The starting design is a 63-residue minibinder of three helices, set against a DUF6457 domain-containing protein from Actinomycetes. Its first helix lies along a largely nonpolar face of the target, while the other two touch the edges. All structures and binding outcomes here are predicted by a model, not measured.

Target sequence: MTVLDDWVTAACAELGLDPGQVPVPAVLDLARDVAHQVLRPGAPVTAYLLGLAVGRGADPAATAARLSELAGTWPVELGGDPHPRSDPDGPVRD

Starting binder: MPGILMIYLAGYLVANAKNVTARTVRTAIRMLERMLKDGDKELEPSVLRYMIRELKKVLKAKQ

Structure prediction before any mutation:
Amino acid sequence: MTVLDDWVTAACAELGLDPGQVPVPAVLDLARDVAHQVLRPGAPVTAYLLGLAVGRGADPAATAARLSELAGTWPVELGGDPHPRSDPDGPVRD
Amino acid sequence: MPGILMIYLAGYLVANAKNVTARTVRTAIRMLERMLKDGDKELEPSVLRYMIRELKKVLKAKQ
């Protein structure tokens, strides 16, 4: 946490941004939800979308909550079903 | 997790381009280019390249 806080502070100083206005928990929690509920590459895309929304004036916490809710209801595998791995009788079986 | 926070910041800068300087946008590009060069474990290179491309469009519009 301290290392991440230091990084945020340094990055914001370089960019001329207020580190206190970066919604760190909301971004990280949203990214984790998307990675677990949708797919890992979706996490950075969703973080980008949250940034776009906040840059346009949306509330960070409310927007992150709505995106997490969407991720939680997202269909897991629309076109791919995990087929059962049929063993031709290799393992121990009676 | 600095990579994910940097992507958030990039999106923020893209949407808020009118209120940020060209220097700020250039700095964000350099930070993303550093991440691409160093090989971020959690971000695919294609994501980093996309973000760099979007910020370069913003930079061009400001010059």

On the binder's first helix, Tyr12 covers target Gly51, Val54 and Gly55, while Leu13 grazes target Leu15. What do Y12H and L13A do? Predicted binding is much weaker. His12 keeps the same partners and the backbone hydrogen bond to Gly51, but Ala13 has no lasting contact, and binder Tyr8 loses Val54. The smaller side chains may bury less nonpolar surface.

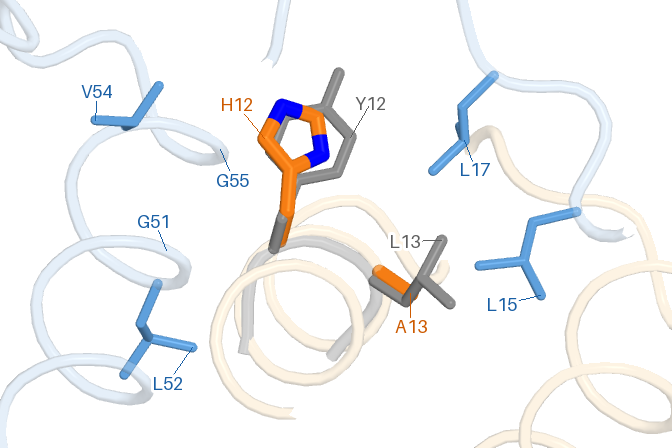
Y12H and L13A near target Leu15, Gly51 and Gly55, with old side chains gray, new ones orange and target residues blue. Only one of the repeated predictions is pictured each time, with dashes for its possible hydrogen bonds; only those that persist from model to model count as bonds in the text.

Binder Leu5 nestles among target Leu4, Val24, Val27 and Leu28, and Ala28, on the binder's second helix, skims target Leu15. How do L5S and A28S fare? The modelled interaction gets far weaker. Ser28 sits much as alanine did, but Ser5 only brushes the target, suggesting that a hydrophobic pocket is left unfilled.

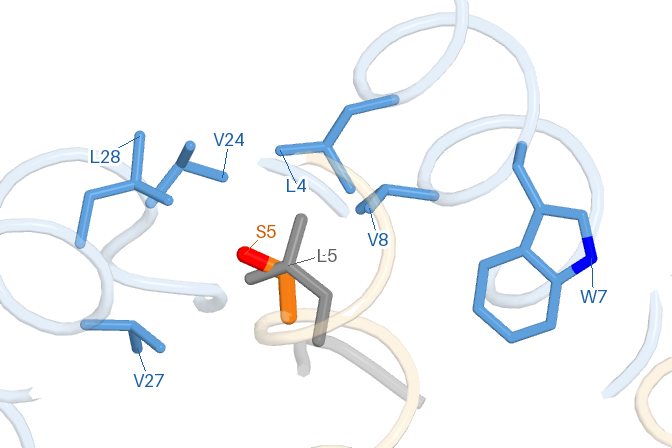
L5S among target Leu4, Val24, Val27 and Leu28.

What if M1E replaces the binder methionine resting on target Leu28, and A28R the alanine beside target Leu15? The predicted effect is negative. Both new residues make only glancing contact, while binder Thr24 loses its packing and hydrogen bond with Leu15. New charges beside nonpolar surface may unsettle the second helix.

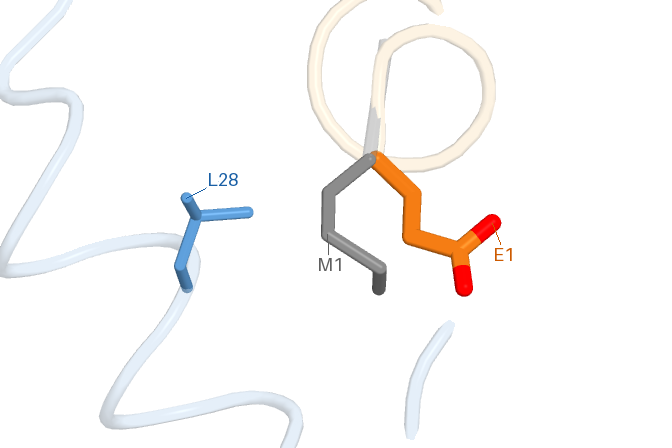
M1E beside target Leu28.

How does the pocket around target Val24 and Val27 respond when L5W alone enlarges its occupant? By the model, this mutant is much less likely to bind. Binder Trp5 lies against target Trp7, Val8, Ala11, Cys12 and Val22 instead, probably because its ring cannot fit where leucine did.

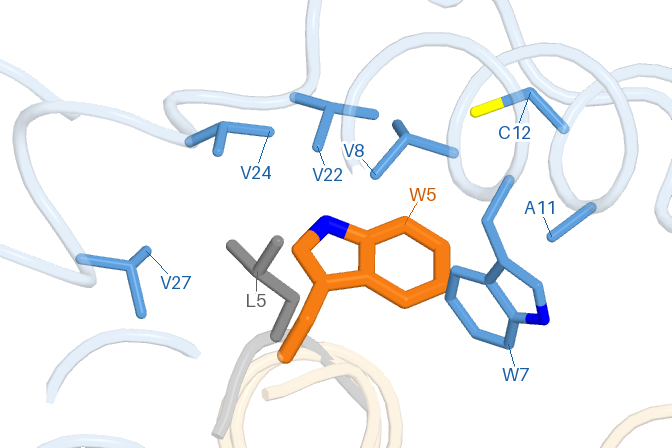
L5W with target Trp7, Val8, Ala11, Cys12 and Val22.

Binder Tyr8 touches target Pro23, Val27, Leu50, Gly51 and Val54, and binder Met1 meets target Leu28. What follows from M1F and Y8R? Predicted binding is far weaker, and the model cannot place the binder reliably. Burying arginine's charge is a plausible cause, though there are no dependable contacts to check and M1F may contribute.

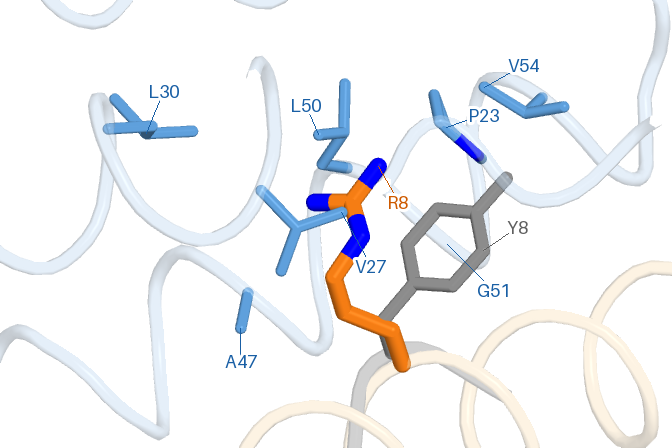
Y8R laid onto the earlier design's pose, near target Pro23, Val27, Leu50 and Val54.

On the binder's third helix, Met51 leans against target Tyr48. What does trimming it with M51A do? The modelled interaction gets stronger, and this mutant replaces the starting design as the running best. Ala51 makes no persistent contact, but binder Ala10 now reaches Tyr48 and binder Val47 meets target Pro44. Removing bulk may let the neighbors settle closer.

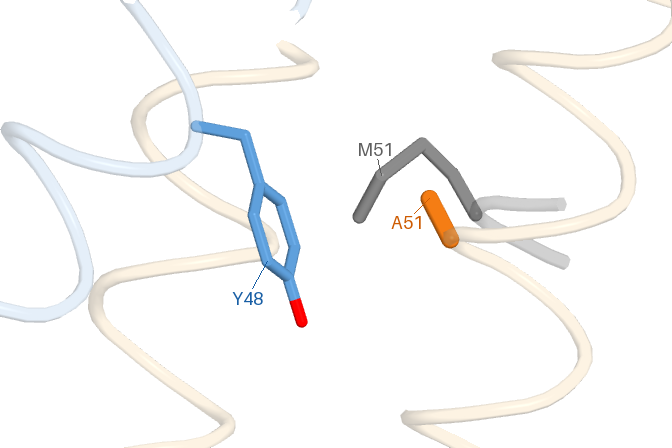
M51A beside target Tyr48.

Binder Arg53, on the same helix, has no regular partner on the target. Does R53V matter? Predicted binding is about the same, and the change is not kept. Val53 also stays out of the interface, which probably explains the indifference.

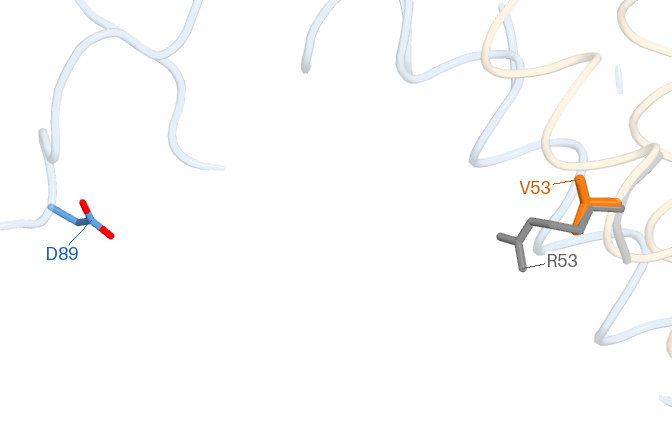
R53V with target Asp89.

Binder Ile7 lies against target Tyr48, and Leu43, in a binder loop, against target Pro44. What comes of I7M with L43V? The predicted effect is positive, so both join M51A in the running best. Met7 spans Pro44 and Tyr48, Val43 keeps Pro44, and binder Ile4 and Tyr8 add target Ala43 and Val22, respectively. Flexible methionine may fit this surface better, although either change could be responsible.

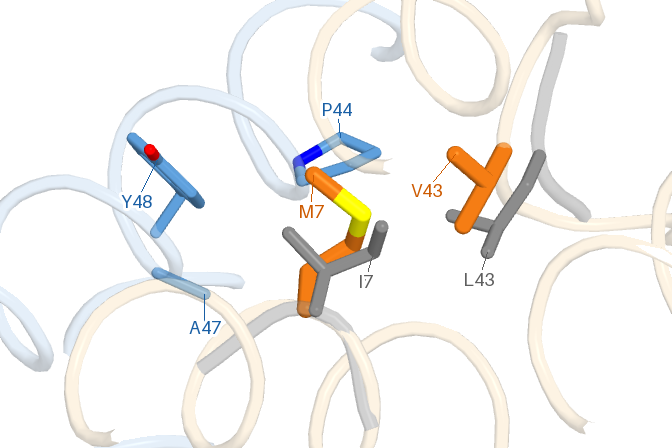
I7M and L43V around target Pro44, Ala47 and Tyr48.

Suppose M7I restores isoleucine beside target Pro44 and Tyr48, while Y8Q replaces the ring lodged between target Val27 and Leu50: what then? The modelled interaction gets much weaker. Binder Ile7 keeps both partners, but Gln8 holds only target Ala47, Leu50 and Gly51. Losing the ring's broad packing is the likelier cause.

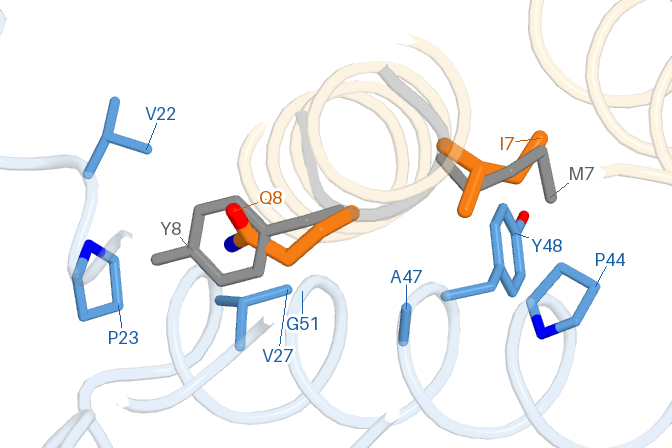
Y8Q and M7I near target Val22, Val27, Pro44 and Tyr48.

Binder Tyr12 lies over target Gly51, Val54 and Gly55, and binder Met31 touches target Ala11 and Leu15. Where do Y12N and M31L lead? This mutant is less likely to bind, by the model. Asn12 adds a hydrogen bond to the Gly51 backbone but gives up Val54 and Gly55, and Leu31 loses Ala11. The extra bond apparently cannot repay the lost packing.

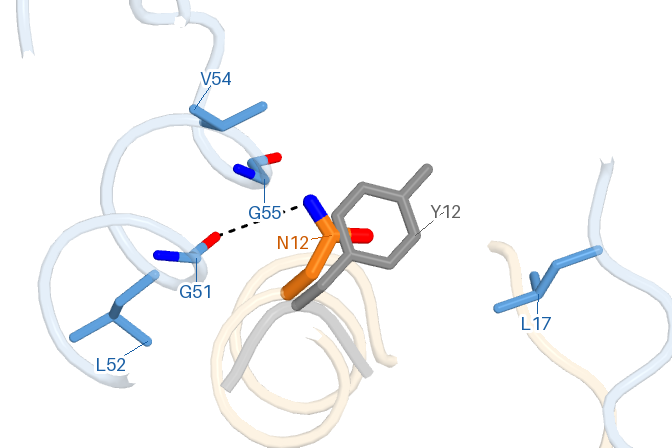
Y12N beside target Gly51, Val54 and Gly55.

What happens when M7F and M31W put rings in place of the methionines facing target Tyr48 and Leu15, respectively? Predicted binding is far weaker. Both rings keep the old partners, and binder Trp31 adds target Glu14, but binder Thr27 loses Glu14 and binder Met1 loses target Leu4 and Leu28. The added bulk may shift the binder's seating.

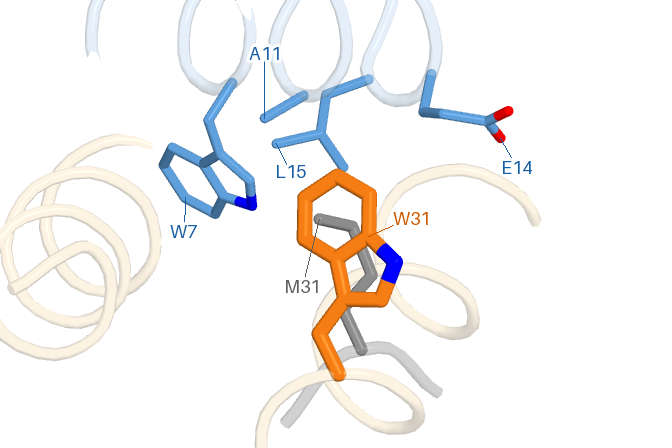
M31W near target Trp7, Ala11, Glu14 and Leu15.

Binder Ile4 fits against target Ala31, Ala43 and Pro44, while Glu42, in a binder loop, just reaches Pro44. How do I4V and E42R turn out? The modelled interaction gets weaker. Val4 retains only Ala31, and Arg42 remains peripheral. The shorter reach of valine seems the likelier cause, though the charge reversal could matter.

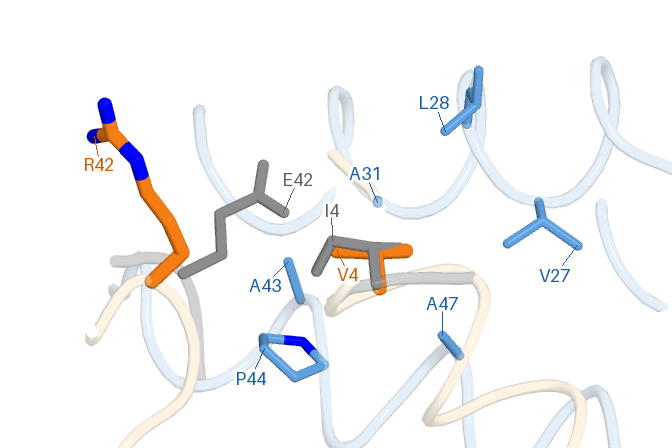
I4V and E42R with target Ala31, Ala43 and Pro44.

Binder Leu9 lightly touches target Leu15, Leu17 and Val22, and binder Ala15 sits on target Leu52 and Gly55. What do L9V and A15K bring? Their predicted effect is negative. Val9 slips away from Val22, while Lys15 keeps alanine's partners. The contacts explain little, though lysine may suit this snug, nonpolar spot poorly.

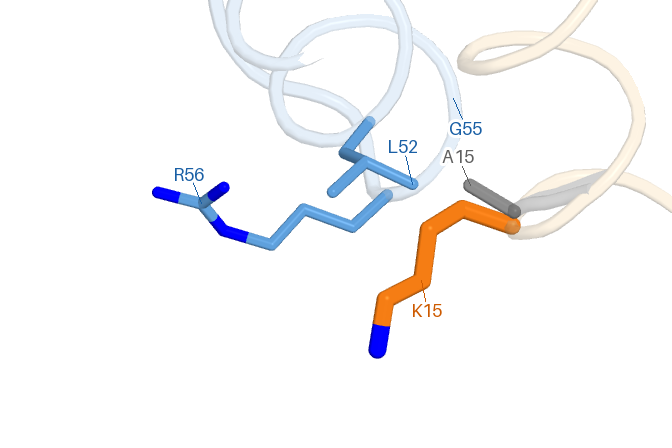
A15K beside target Leu52, Gly55 and Arg56.

Binder Pro2 rests on target Leu4 and Trp7, and binder Met7 bridges target Pro44 and Tyr48. How does the design respond to P2V and M7G? The model makes this mutant far less likely to bind. Val2 keeps only Trp7, and Gly7 loses Pro44 and scarcely reaches Tyr48. Glycine probably leaves a gap and may also loosen the helix, though its effect cannot be separated from that of P2V.

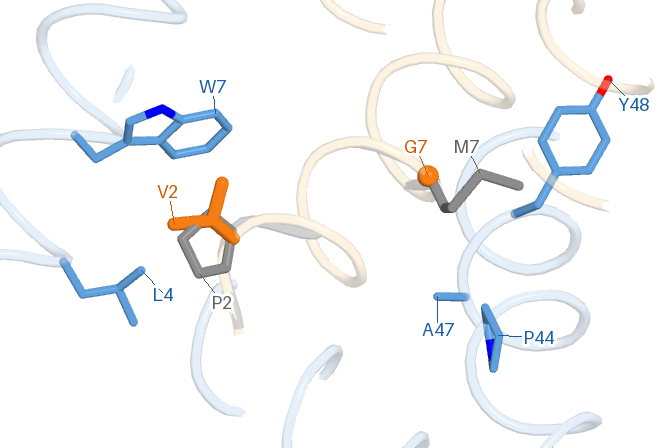
P2V and M7G near target Leu4, Trp7, Pro44 and Tyr48.

In the running best, Leu5 still fills the pocket at target Val24 and Val27, and binder Glu42 grazes target Pro44. What about L5S paired with E42D? Predicted binding is weaker. Ser5 trades the pocket for target Trp7, while Asp42 remains marginal, again pointing to the missing leucine.

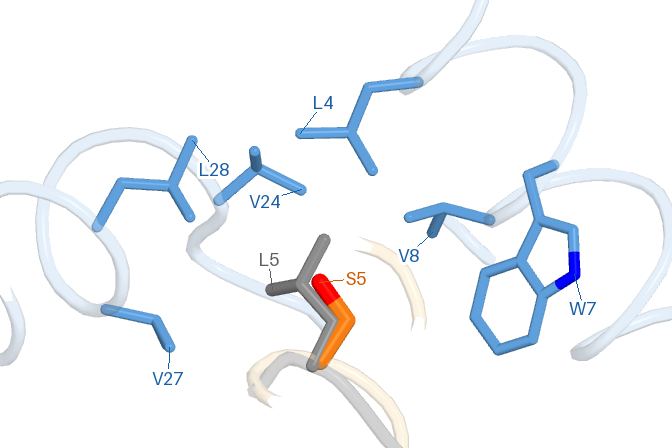
L5S with target Leu4, Trp7, Val24, Val27 and Leu28.

Binder Met1 lies against target Leu4 and Leu28, and Val47, on the binder's third helix, meets target Val45. What results from M1S and V47T? The modelled interaction gets stronger, and both changes enter the running best. Ser1 only skims the two leucines, and Thr47 lightly touches target Pro44 and Val45. These looser contacts do not explain the gain, though small polar residues may suit the partly exposed rim of the interface.

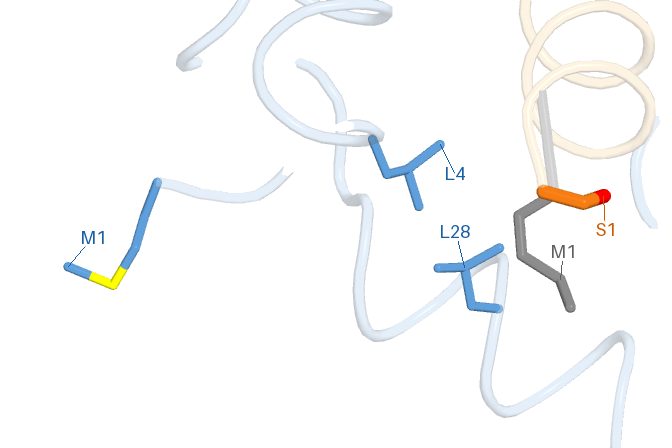
M1S near target Met1, Leu4 and Leu28.

That mutant is the best design overall, carrying M1S, I7M, L43V, V47T and M51A. Its predicted binding is far stronger than that of the starting design, and the model is confident of its interface.

Final binder: SPGILMMYLAGYLVANAKNVTARTVRTAIRMLERMLKDGDKEVEPSTLRYAIRELKKVLKAKQ

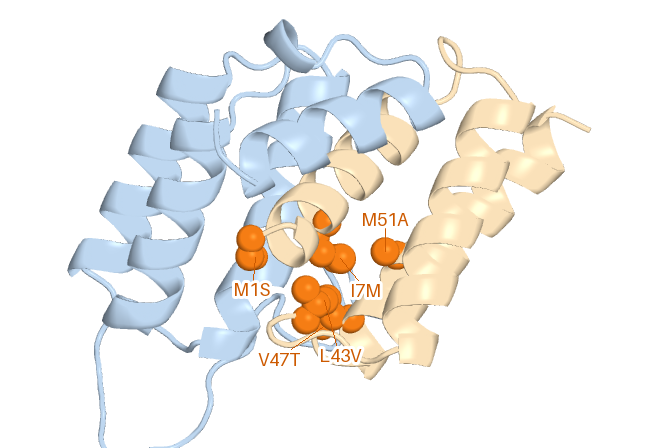
The whole final complex, with the target pale blue, the binder pale orange and the side chains that differ from the start as orange spheres.

For this target, the predictions favor a binder whose first helix presents nonpolar side chains of well-matched size. They prefer isoleucine at position 4, reaching target Ala31, Ala43 and Pro44, and leucine at 5, in the pocket by target Val24 and Val27. Methionine appears to suit position 7, across target Pro44 and Tyr48. Tyrosine is favored at 8, between target Val27 and Leu50, and at 12, over target Gly51 and Gly55. Around this core, the favored design has alanine at 15 and 51, methionine at 31, valine at 43, and small, uncharged polar residues at 1 and 47. Most of these preferences are inferred from paired changes, so they remain tentative.

The predictions argue against shrinking the core side chains or making them polar, against large rings at binder positions 5, 7 and 31, and against new charges facing the target's nonpolar surface. In these models, a close hydrophobic fit seems to count for more than an extra hydrogen bond.